Engineer: The target is a DUF488 domain-containing protein: MTVVERRLWTIGFTKKSAEHFFNSLRDAGVKRLIDVRLNNISQLAGFAKRDDLRFFLKDLAGIEYSHLLDLAPLEGMLDAYKKKRISWAAYELQFLQLMRDRRIEEVLPRELFDASCLLCSEDTPHHCHRRLVAEYLQGHWKDFSVRHLR

The starting binder is a nanobody, with both chains numbered sequentially: QVQLQESGGGLVQAGGSLRVSCAASGRISSFAYIAWFRQAPGKEREFLAAMARSGATKYGDSVRGRFTISRDYAKNSVDLQLDGLRPEDTAVYYCAARTPYNYGMAPEDYLYWGQGTQVTVSS

A model of the two together, with the target as the first chain:
Amino acid sequence: MTVVERRLWTIGFTKKSAEHFFNSLRDAGVKRLIDVRLNNISQLAGFAKRDDLRFFLKDLAGIEYSHLLDLAPLEGMLDAYKKKRISWAAYELQFLQLMRDRRIEEVLPRELFDASCLLCSEDTPHHCHRRLVAEYLQGHWKDFSVRHLR
Amino acid sequence: QVQLQESGGGLVQAGGSLRVSCAASGRISSFAYIAWFRQAPGKEREFLAAMARSGATKYGDSVRGRFTISRDYAKNSVDLQLDGLRPEDTAVYYCAARTPYNYGMAPEDYLYWGQGTQVTVSS
């Protein structure tokens, strides 16, 4: 047997039907959805509310749900970005520094992220901290591949 | 083996401040989350704040902007600074700990509990 590559995906729920969202996770072979949102109880898409999402993941796809506060932005930086008080470039630098300060690669077990998918609300990963988390972890854990589900 | 003990409660006038502290007999950094709850007479335990092992924090809606959770490695403690206290903040304040990495806000999510410290706010 050769080296086994570990898999980390990302997904957003905006502009996706529930059918598309859950089929994407199942077809990819996702075993755990890791919610990196700061707030997950009030959402525009009903299926993405924490309790409903946990139920649907388990019963429809056999997927475990976890919410990791360690991977969420600070309220202040998220608010500043949403209100256009800072650019994405500034937010990205601050968020990556936050991940370094929290030492997420040291305090979270790498096994938790194998066959796992990071969840945030945004449609695309470009301006979403889920991409930043994925790239940060891949930079520290070289045996992980990152794929962004559409 | 790990025990949690709260301290710092007491009587304070409305508008005042207190700091409550949660000390652990083992390393407090071994828990994924340390949280503060409170329970007023006749009410359910209410989530106030949590700190993840990474230092990430989350606050309950009722204490937004008034309470601050912090960690003191030298004292092996997680503290809650209570500012702008009101009579309705009168309660027993509890420290709790959770080992799974999945974040939780419900009392049922926490396995380890201290005995509580009374905070009484007079008008």

Analyst: All structures and binding outcomes here are computed, not measured.

Engineer: Is Y33W/S54K/T57A/Y103F better, worse or the same as the starting design?

Analyst: Far worse, by prediction. Originally, binder Tyr33 and Tyr103 pack against target Leu69 and hydrogen-bond to the target backbone, binder Ser54 bonds to Asp70, and binder Thr57 only grazes Leu69. The mutant has no reliable pose, and no single mutation can be blamed.

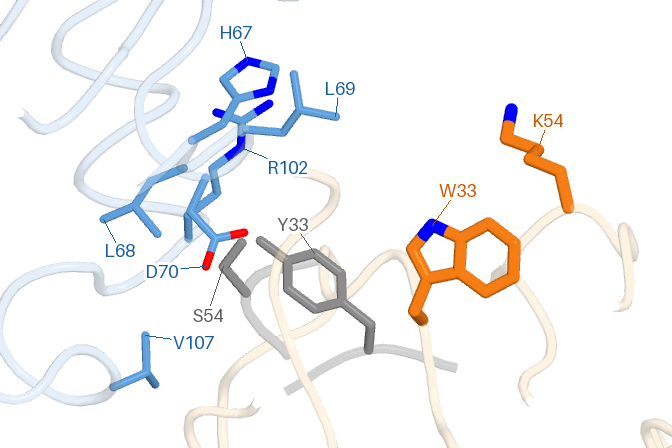
Y33W and S54K near target Leu69, Asp70 and Arg102, with old side chains gray, new ones orange and target residues blue. Throughout, dashed lines are the polar contacts of just the one model drawn; the description keeps to bonds found in a majority of the models.

Engineer: Claim: R53F binds better than the starting design. Agree or disagree?

Analyst: Disagree; it is predicted to bind worse. Binder Arg53 rests against target Val107 and hydrogen-bonds to its backbone. A phenyl ring cannot make that bond, which may be why the mutant's placement is uncertain.

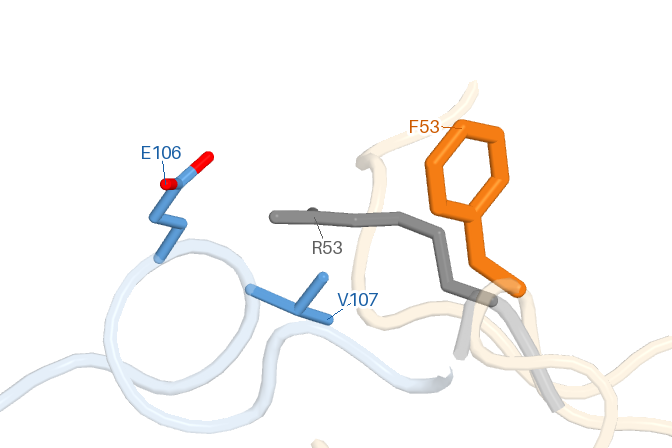
R53F beside target Glu106 and Val107.

Engineer: Suppose S54H/A56V/T57V/K58I is introduced. What happens to binding?

Analyst: It is expected to weaken greatly. Binder Ser54 and Ala56 lie against target Arg102, while binder Lys58 hydrogen-bonds to Leu38 and Asn39. No dependable pose emerges; larger residues may crowd this CDR2 loop, though the effects cannot be separated.

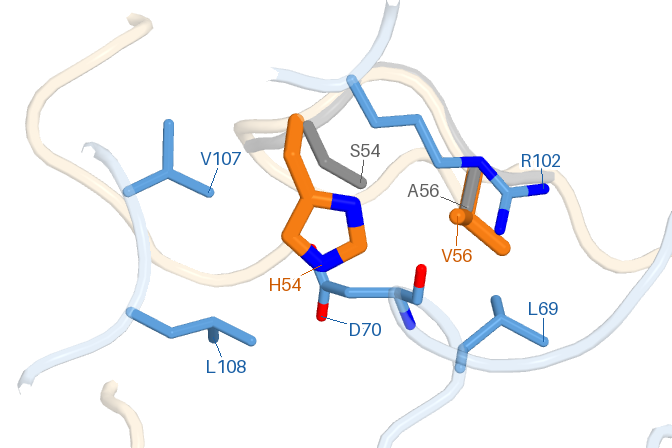
S54H and A56V overlaid on the earlier pose, near target Leu69, Asp70 and Arg102.

Engineer: Does Y101S bind more tightly or more loosely than the starting design?

Analyst: More loosely, in the model. Binder Tyr101 covers the hydrophobic target residues Leu108, Pro109 and Leu112, whereas serine only brushes Arg32, Tyr65 and Ser66. The pose shifts, and binder Asn102 and Tyr103 lose their bonds to the His67 backbone, suggesting that the ring anchors CDR3.

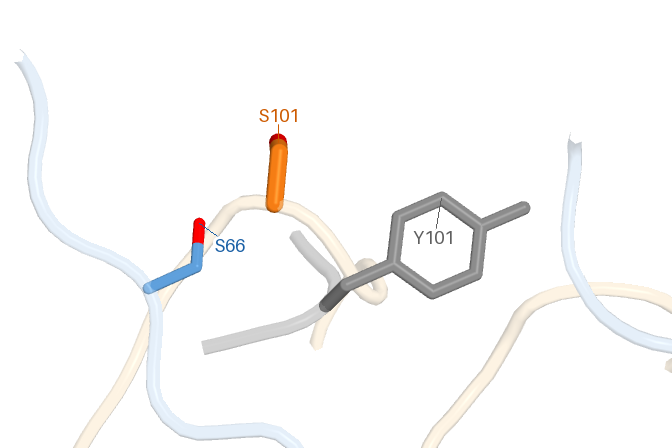
Y101S near target Ser66, with the old binder overlaid on the new pose.

Engineer: Evaluate the effect of Y33K/A56L/K58G/Y101I on affinity.

Analyst: Predicted affinity drops sharply. Binder Tyr33, Ala56 and Lys58 all touch target Leu69, and Tyr101 covers the patch around Leu108. Disturbing both areas together may explain why no clear pose remains.

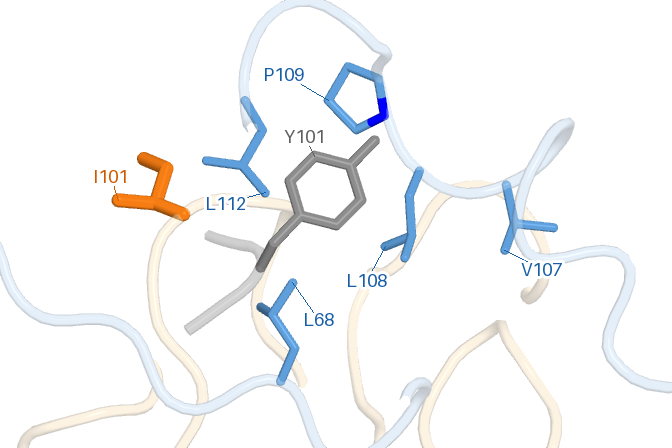
Y101I overlaid on the earlier pose, near target Leu108, Pro109 and Leu112.

Engineer: Is Y33S/T57M better, worse or the same?

Analyst: Worse, as modelled. Binder Tyr33's packing and hydrogen bond with target Leu69 disappear, and neither new residue holds a contact. The binder shifts, gaining a salt bridge from its Asp109 to target Arg54 but losing CDR3 contacts with Ser66, His67 and Leu108. Serine is probably too short to replace the ring.

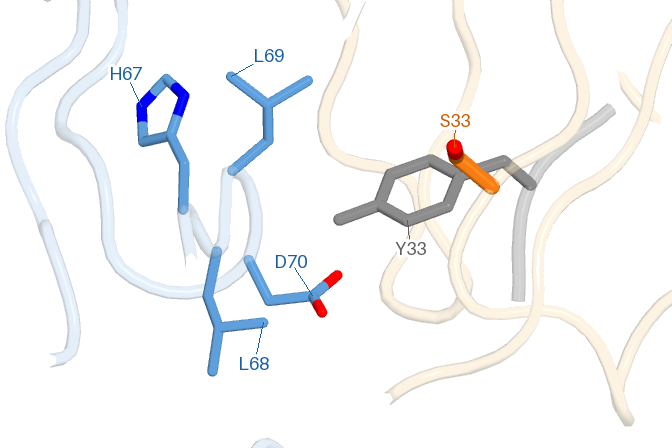
Y33S near target His67, Leu69 and Asp70.

Engineer: Claim: Y101V/Y103R improves on the starting design. Agree or disagree?

Analyst: Disagree; computed binding is far worse, with no trustworthy pose. The binder gives up one ring on the target's Leu108 patch and another on His67 and Leu69. Small valine and charged arginine plausibly cover those surfaces poorly.

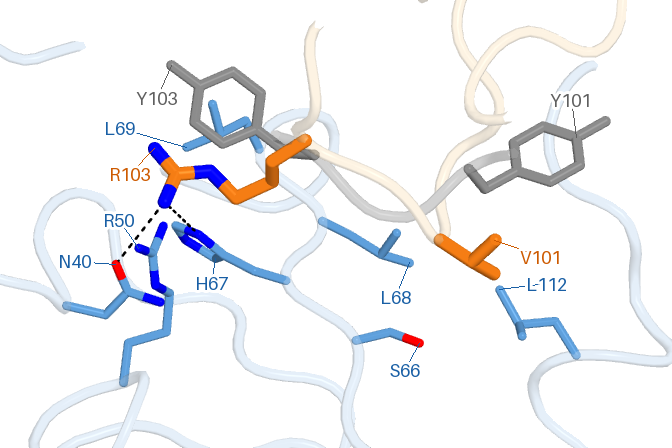
Y101V and Y103R near target His67, Leu69 and Leu112.

Engineer: Suppose S54E is introduced alone. What happens?

Analyst: Predicted binding weakens greatly. Binder Ser54 sits against target Asp70 and Arg102, hydrogen-bonding to the aspartate. The mutant cannot be placed reliably; glutamate is probably too large, and Asp70 may also repel it.

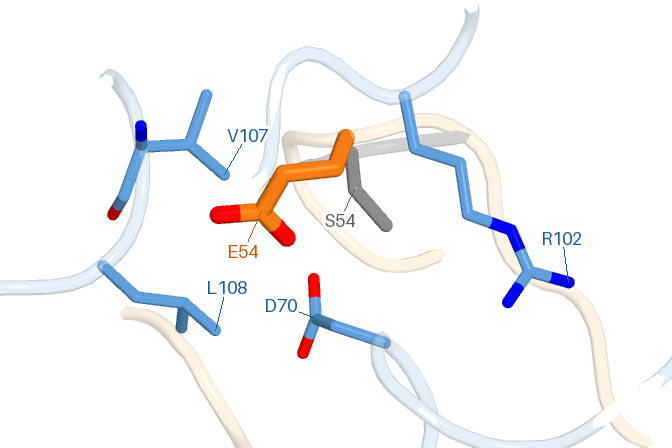
S54E overlaid on the earlier pose, near target Asp70, Arg102 and Val107.

Engineer: Does A106R bind more tightly or more loosely?

Analyst: More tightly, by prediction. Binder Ala106 in CDR3 has no lasting contact, but arginine reaches target Asp51 and forms a salt bridge. That apparently outweighs repulsion from nearby target Arg50. This becomes the best design so far, and A106R carries forward.

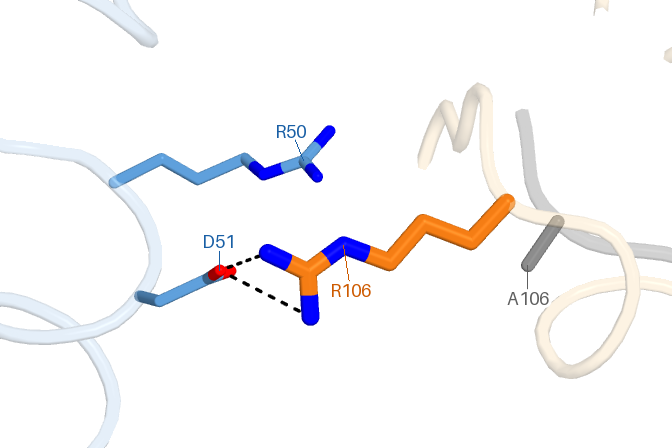
A106R beside target Arg50 and Asp51.

Engineer: Evaluate the effect of adding Y33F/Y103Q.

Analyst: Computed affinity falls steeply, and the pose is unresolved. Phenylalanine lacks the hydroxyl through which binder Tyr33 now bonds to target Leu69 and Asp70, while glutamine lacks the ring Tyr103 lays against His67 and Leu69. Either loss could be responsible.

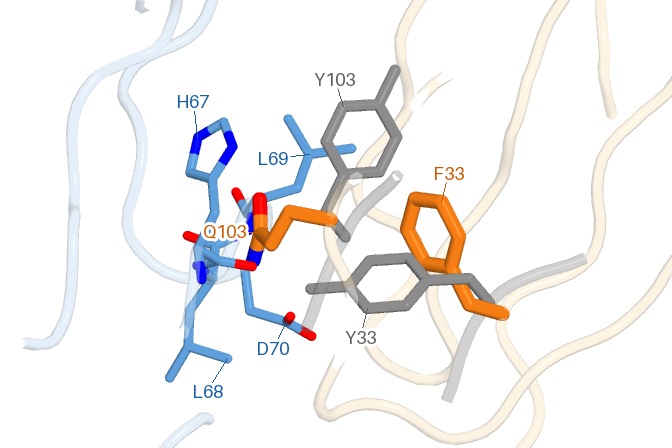
Y33F and Y103Q overlaid on the earlier pose, near target His67, Leu69 and Asp70.

Engineer: Is P100T/N102D better, worse or the same as the best design so far?

Analyst: Better, in the prediction. Like the asparagine, binder Asp102 touches target Ser66 and bonds to the His67 backbone, but it trades a bond to the Tyr65 backbone for a salt bridge with target Arg54. That pairing plausibly helps. Binder position 100 has no stable contact either way, though losing proline could alter the loop. Both mutations carry forward.

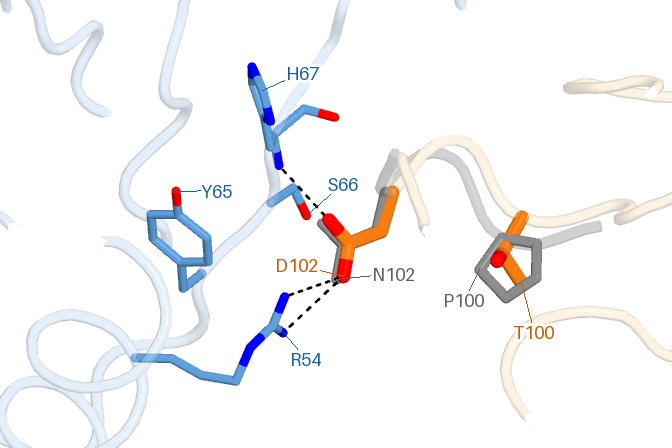
N102D and P100T with target Arg54, Tyr65, Ser66 and His67.

Engineer: Claim: Y33K/D102N beats the best design so far. Agree or disagree?

Analyst: Disagree; it is predicted to bind far worse, without a settled pose. The binder loses both Tyr33's ring on target Leu69 and the charge that pairs with target Arg54, so each mutation's share is unclear.

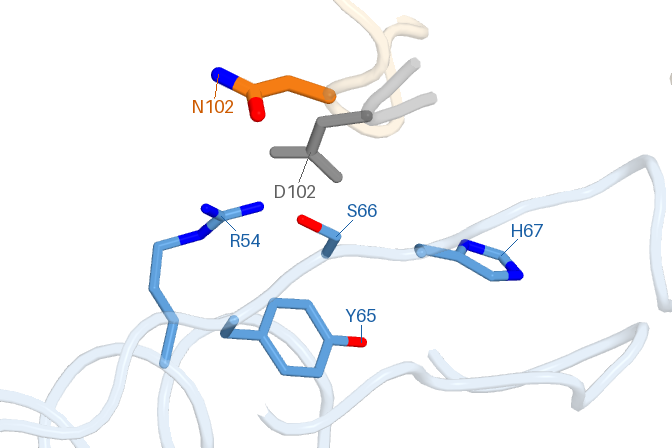
D102N overlaid on the earlier pose, near target Arg54, Ser66 and His67.

Engineer: Suppose I28T/I34T/S54A/K58D is introduced. What happens?

Analyst: Binding is expected to improve. Binder Ala54 gives up serine's side-chain bond to target Asp70, keeps the backbone bond and adds packing against Val107. The backbones of binder Arg53 and Gly55 now also bond to Asp70, and Tyr33 gains a bond to the His67 backbone, suggesting a snugger fit. Binder Asp58 loses lysine's bond to target Asn39 and only skims Leu69, while positions 28 and 34 make no persistent contact before or after. No mutation earns sole credit, and all four carry forward.

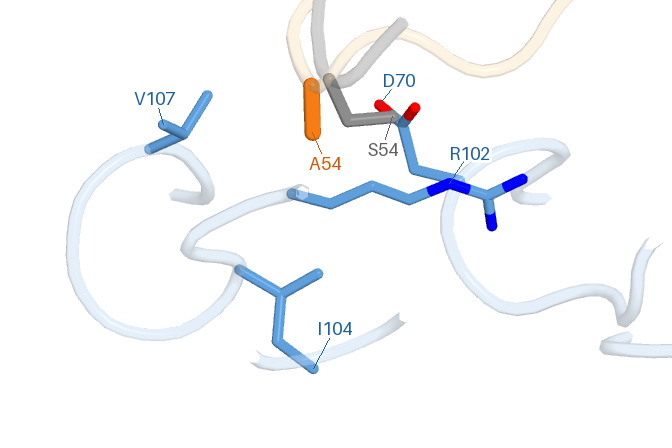
S54A near target Asp70, Arg102 and Val107.

Engineer: Does A54E/A56H bind more tightly or more loosely than that design?

Analyst: Far more loosely, as modelled. Both binder alanines nestle against target Asp70 and bond to it through their backbones. No convincing pose remains, perhaps because bulkier side chains push the loop away.

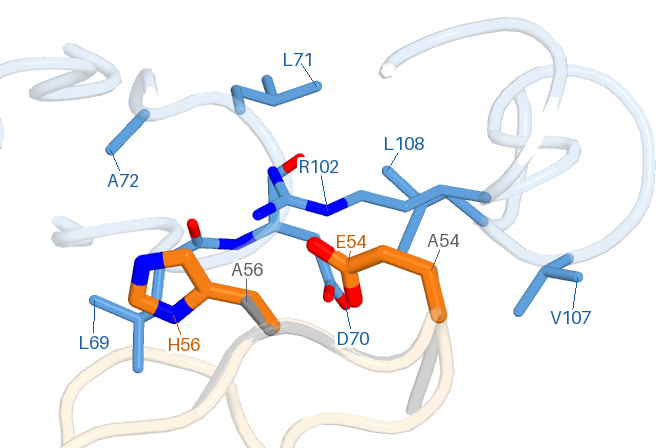
A54E and A56H overlaid on the earlier pose, near target Leu69, Asp70 and Arg102.

Engineer: Evaluate the effect of D102N/Y103L on affinity.

Analyst: Predicted affinity decreases greatly. Binder Asn102 and Leu103 still bond to the target's His67 backbone, but the salt bridge to target Arg54 and Tyr103's packing on Leu69 are gone. Binder Arg106 also now lies near the like-charged target Arg54. Bonds to that backbone alone seem insufficient.

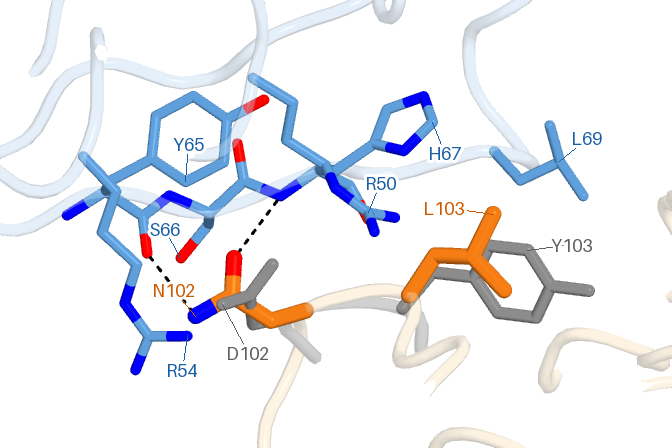
D102N and Y103L near target Arg54, His67 and Leu69.

Engineer: Is Y33L/Y103E better, worse or the same?

Analyst: Far worse, by prediction. Both binder tyrosines engage target His67 and Leu69. Leu33 holds no contact, and Glu103 turns instead to target Asn40, Arg50 and Arg54, while binder Asp102 loses Ser66 and His67. Glutamate's new salt bridge with Arg54 apparently cannot compensate.

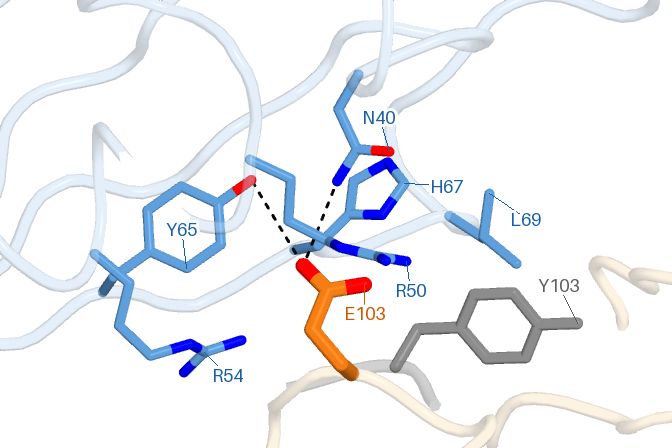
Y103E with target Asn40, Arg50, Arg54, His67 and Leu69.

Engineer: Claim: A54N binds better than the best design so far. Agree or disagree?

Analyst: Disagree; modelled binding is far worse. Binder Asn54 makes a side-chain bond to target Asp70 but loses alanine's backbone bond and Val107 packing. Binder Arg53 loses the same two contacts, and Tyr33 its bond to His67. Even modest extra bulk seems to unseat the loop.

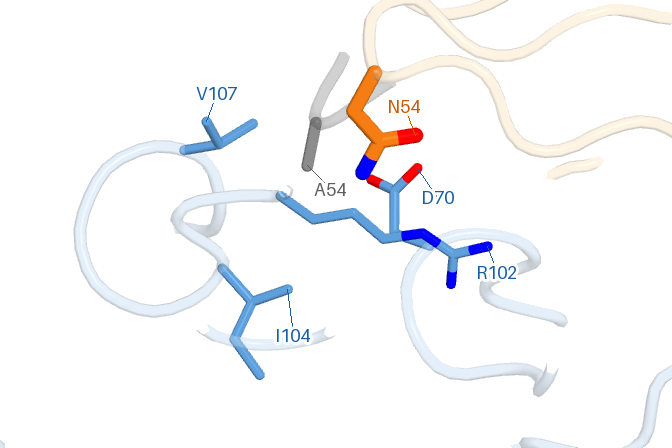
A54N near target Asp70, Arg102 and Val107.

Engineer: Which design is best overall?

Analyst: I28T/I34T/S54A/K58D/P100T/N102D/A106R, which has a confidently modelled interface and is predicted to bind far better than the start: QVQLQESGGGLVQAGGSLRVSCAASGRTSSFAYTAWFRQAPGKEREFLAAMARAGATDYGDSVRGRFTISRDYAKNSVDLQLDGLRPEDTAVYYCAARTTYDYGMRPEDYLYWGQGTQVTVSS

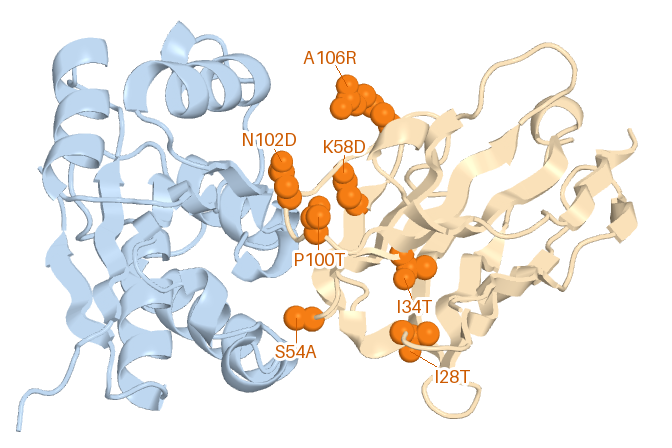
The final complex, with the target pale blue, the binder pale orange and side chains that differ from the start as orange spheres.

Engineer: What does this target want from a binder?

Analyst: The predictions favor binder Tyr33 and Tyr103 on the target's His67–Leu69 strand, and Tyr101 on the hydrophobic patch of Leu68, Leu108, Pro109 and Leu112. In CDR2 they favor Arg53 against target Val107, followed by small Ala54, Gly55 and Ala56, with all four backbones bonding to target Asp70. They also favor complementary charges: binder Asp102 pairs with target Arg54, and Arg106 helps when introduced, though its bridge to Asp51 is not among the final contacts.

They argue against enlarging binder positions 54 and 56, putting phenylalanine at 53, neutralizing Asp102 or replacing the three tyrosines. The evidence for positions 33, 56, 102 and 103 comes only from combined mutations, whereas single mutations support keeping Arg53, Tyr101 and a small residue at 54.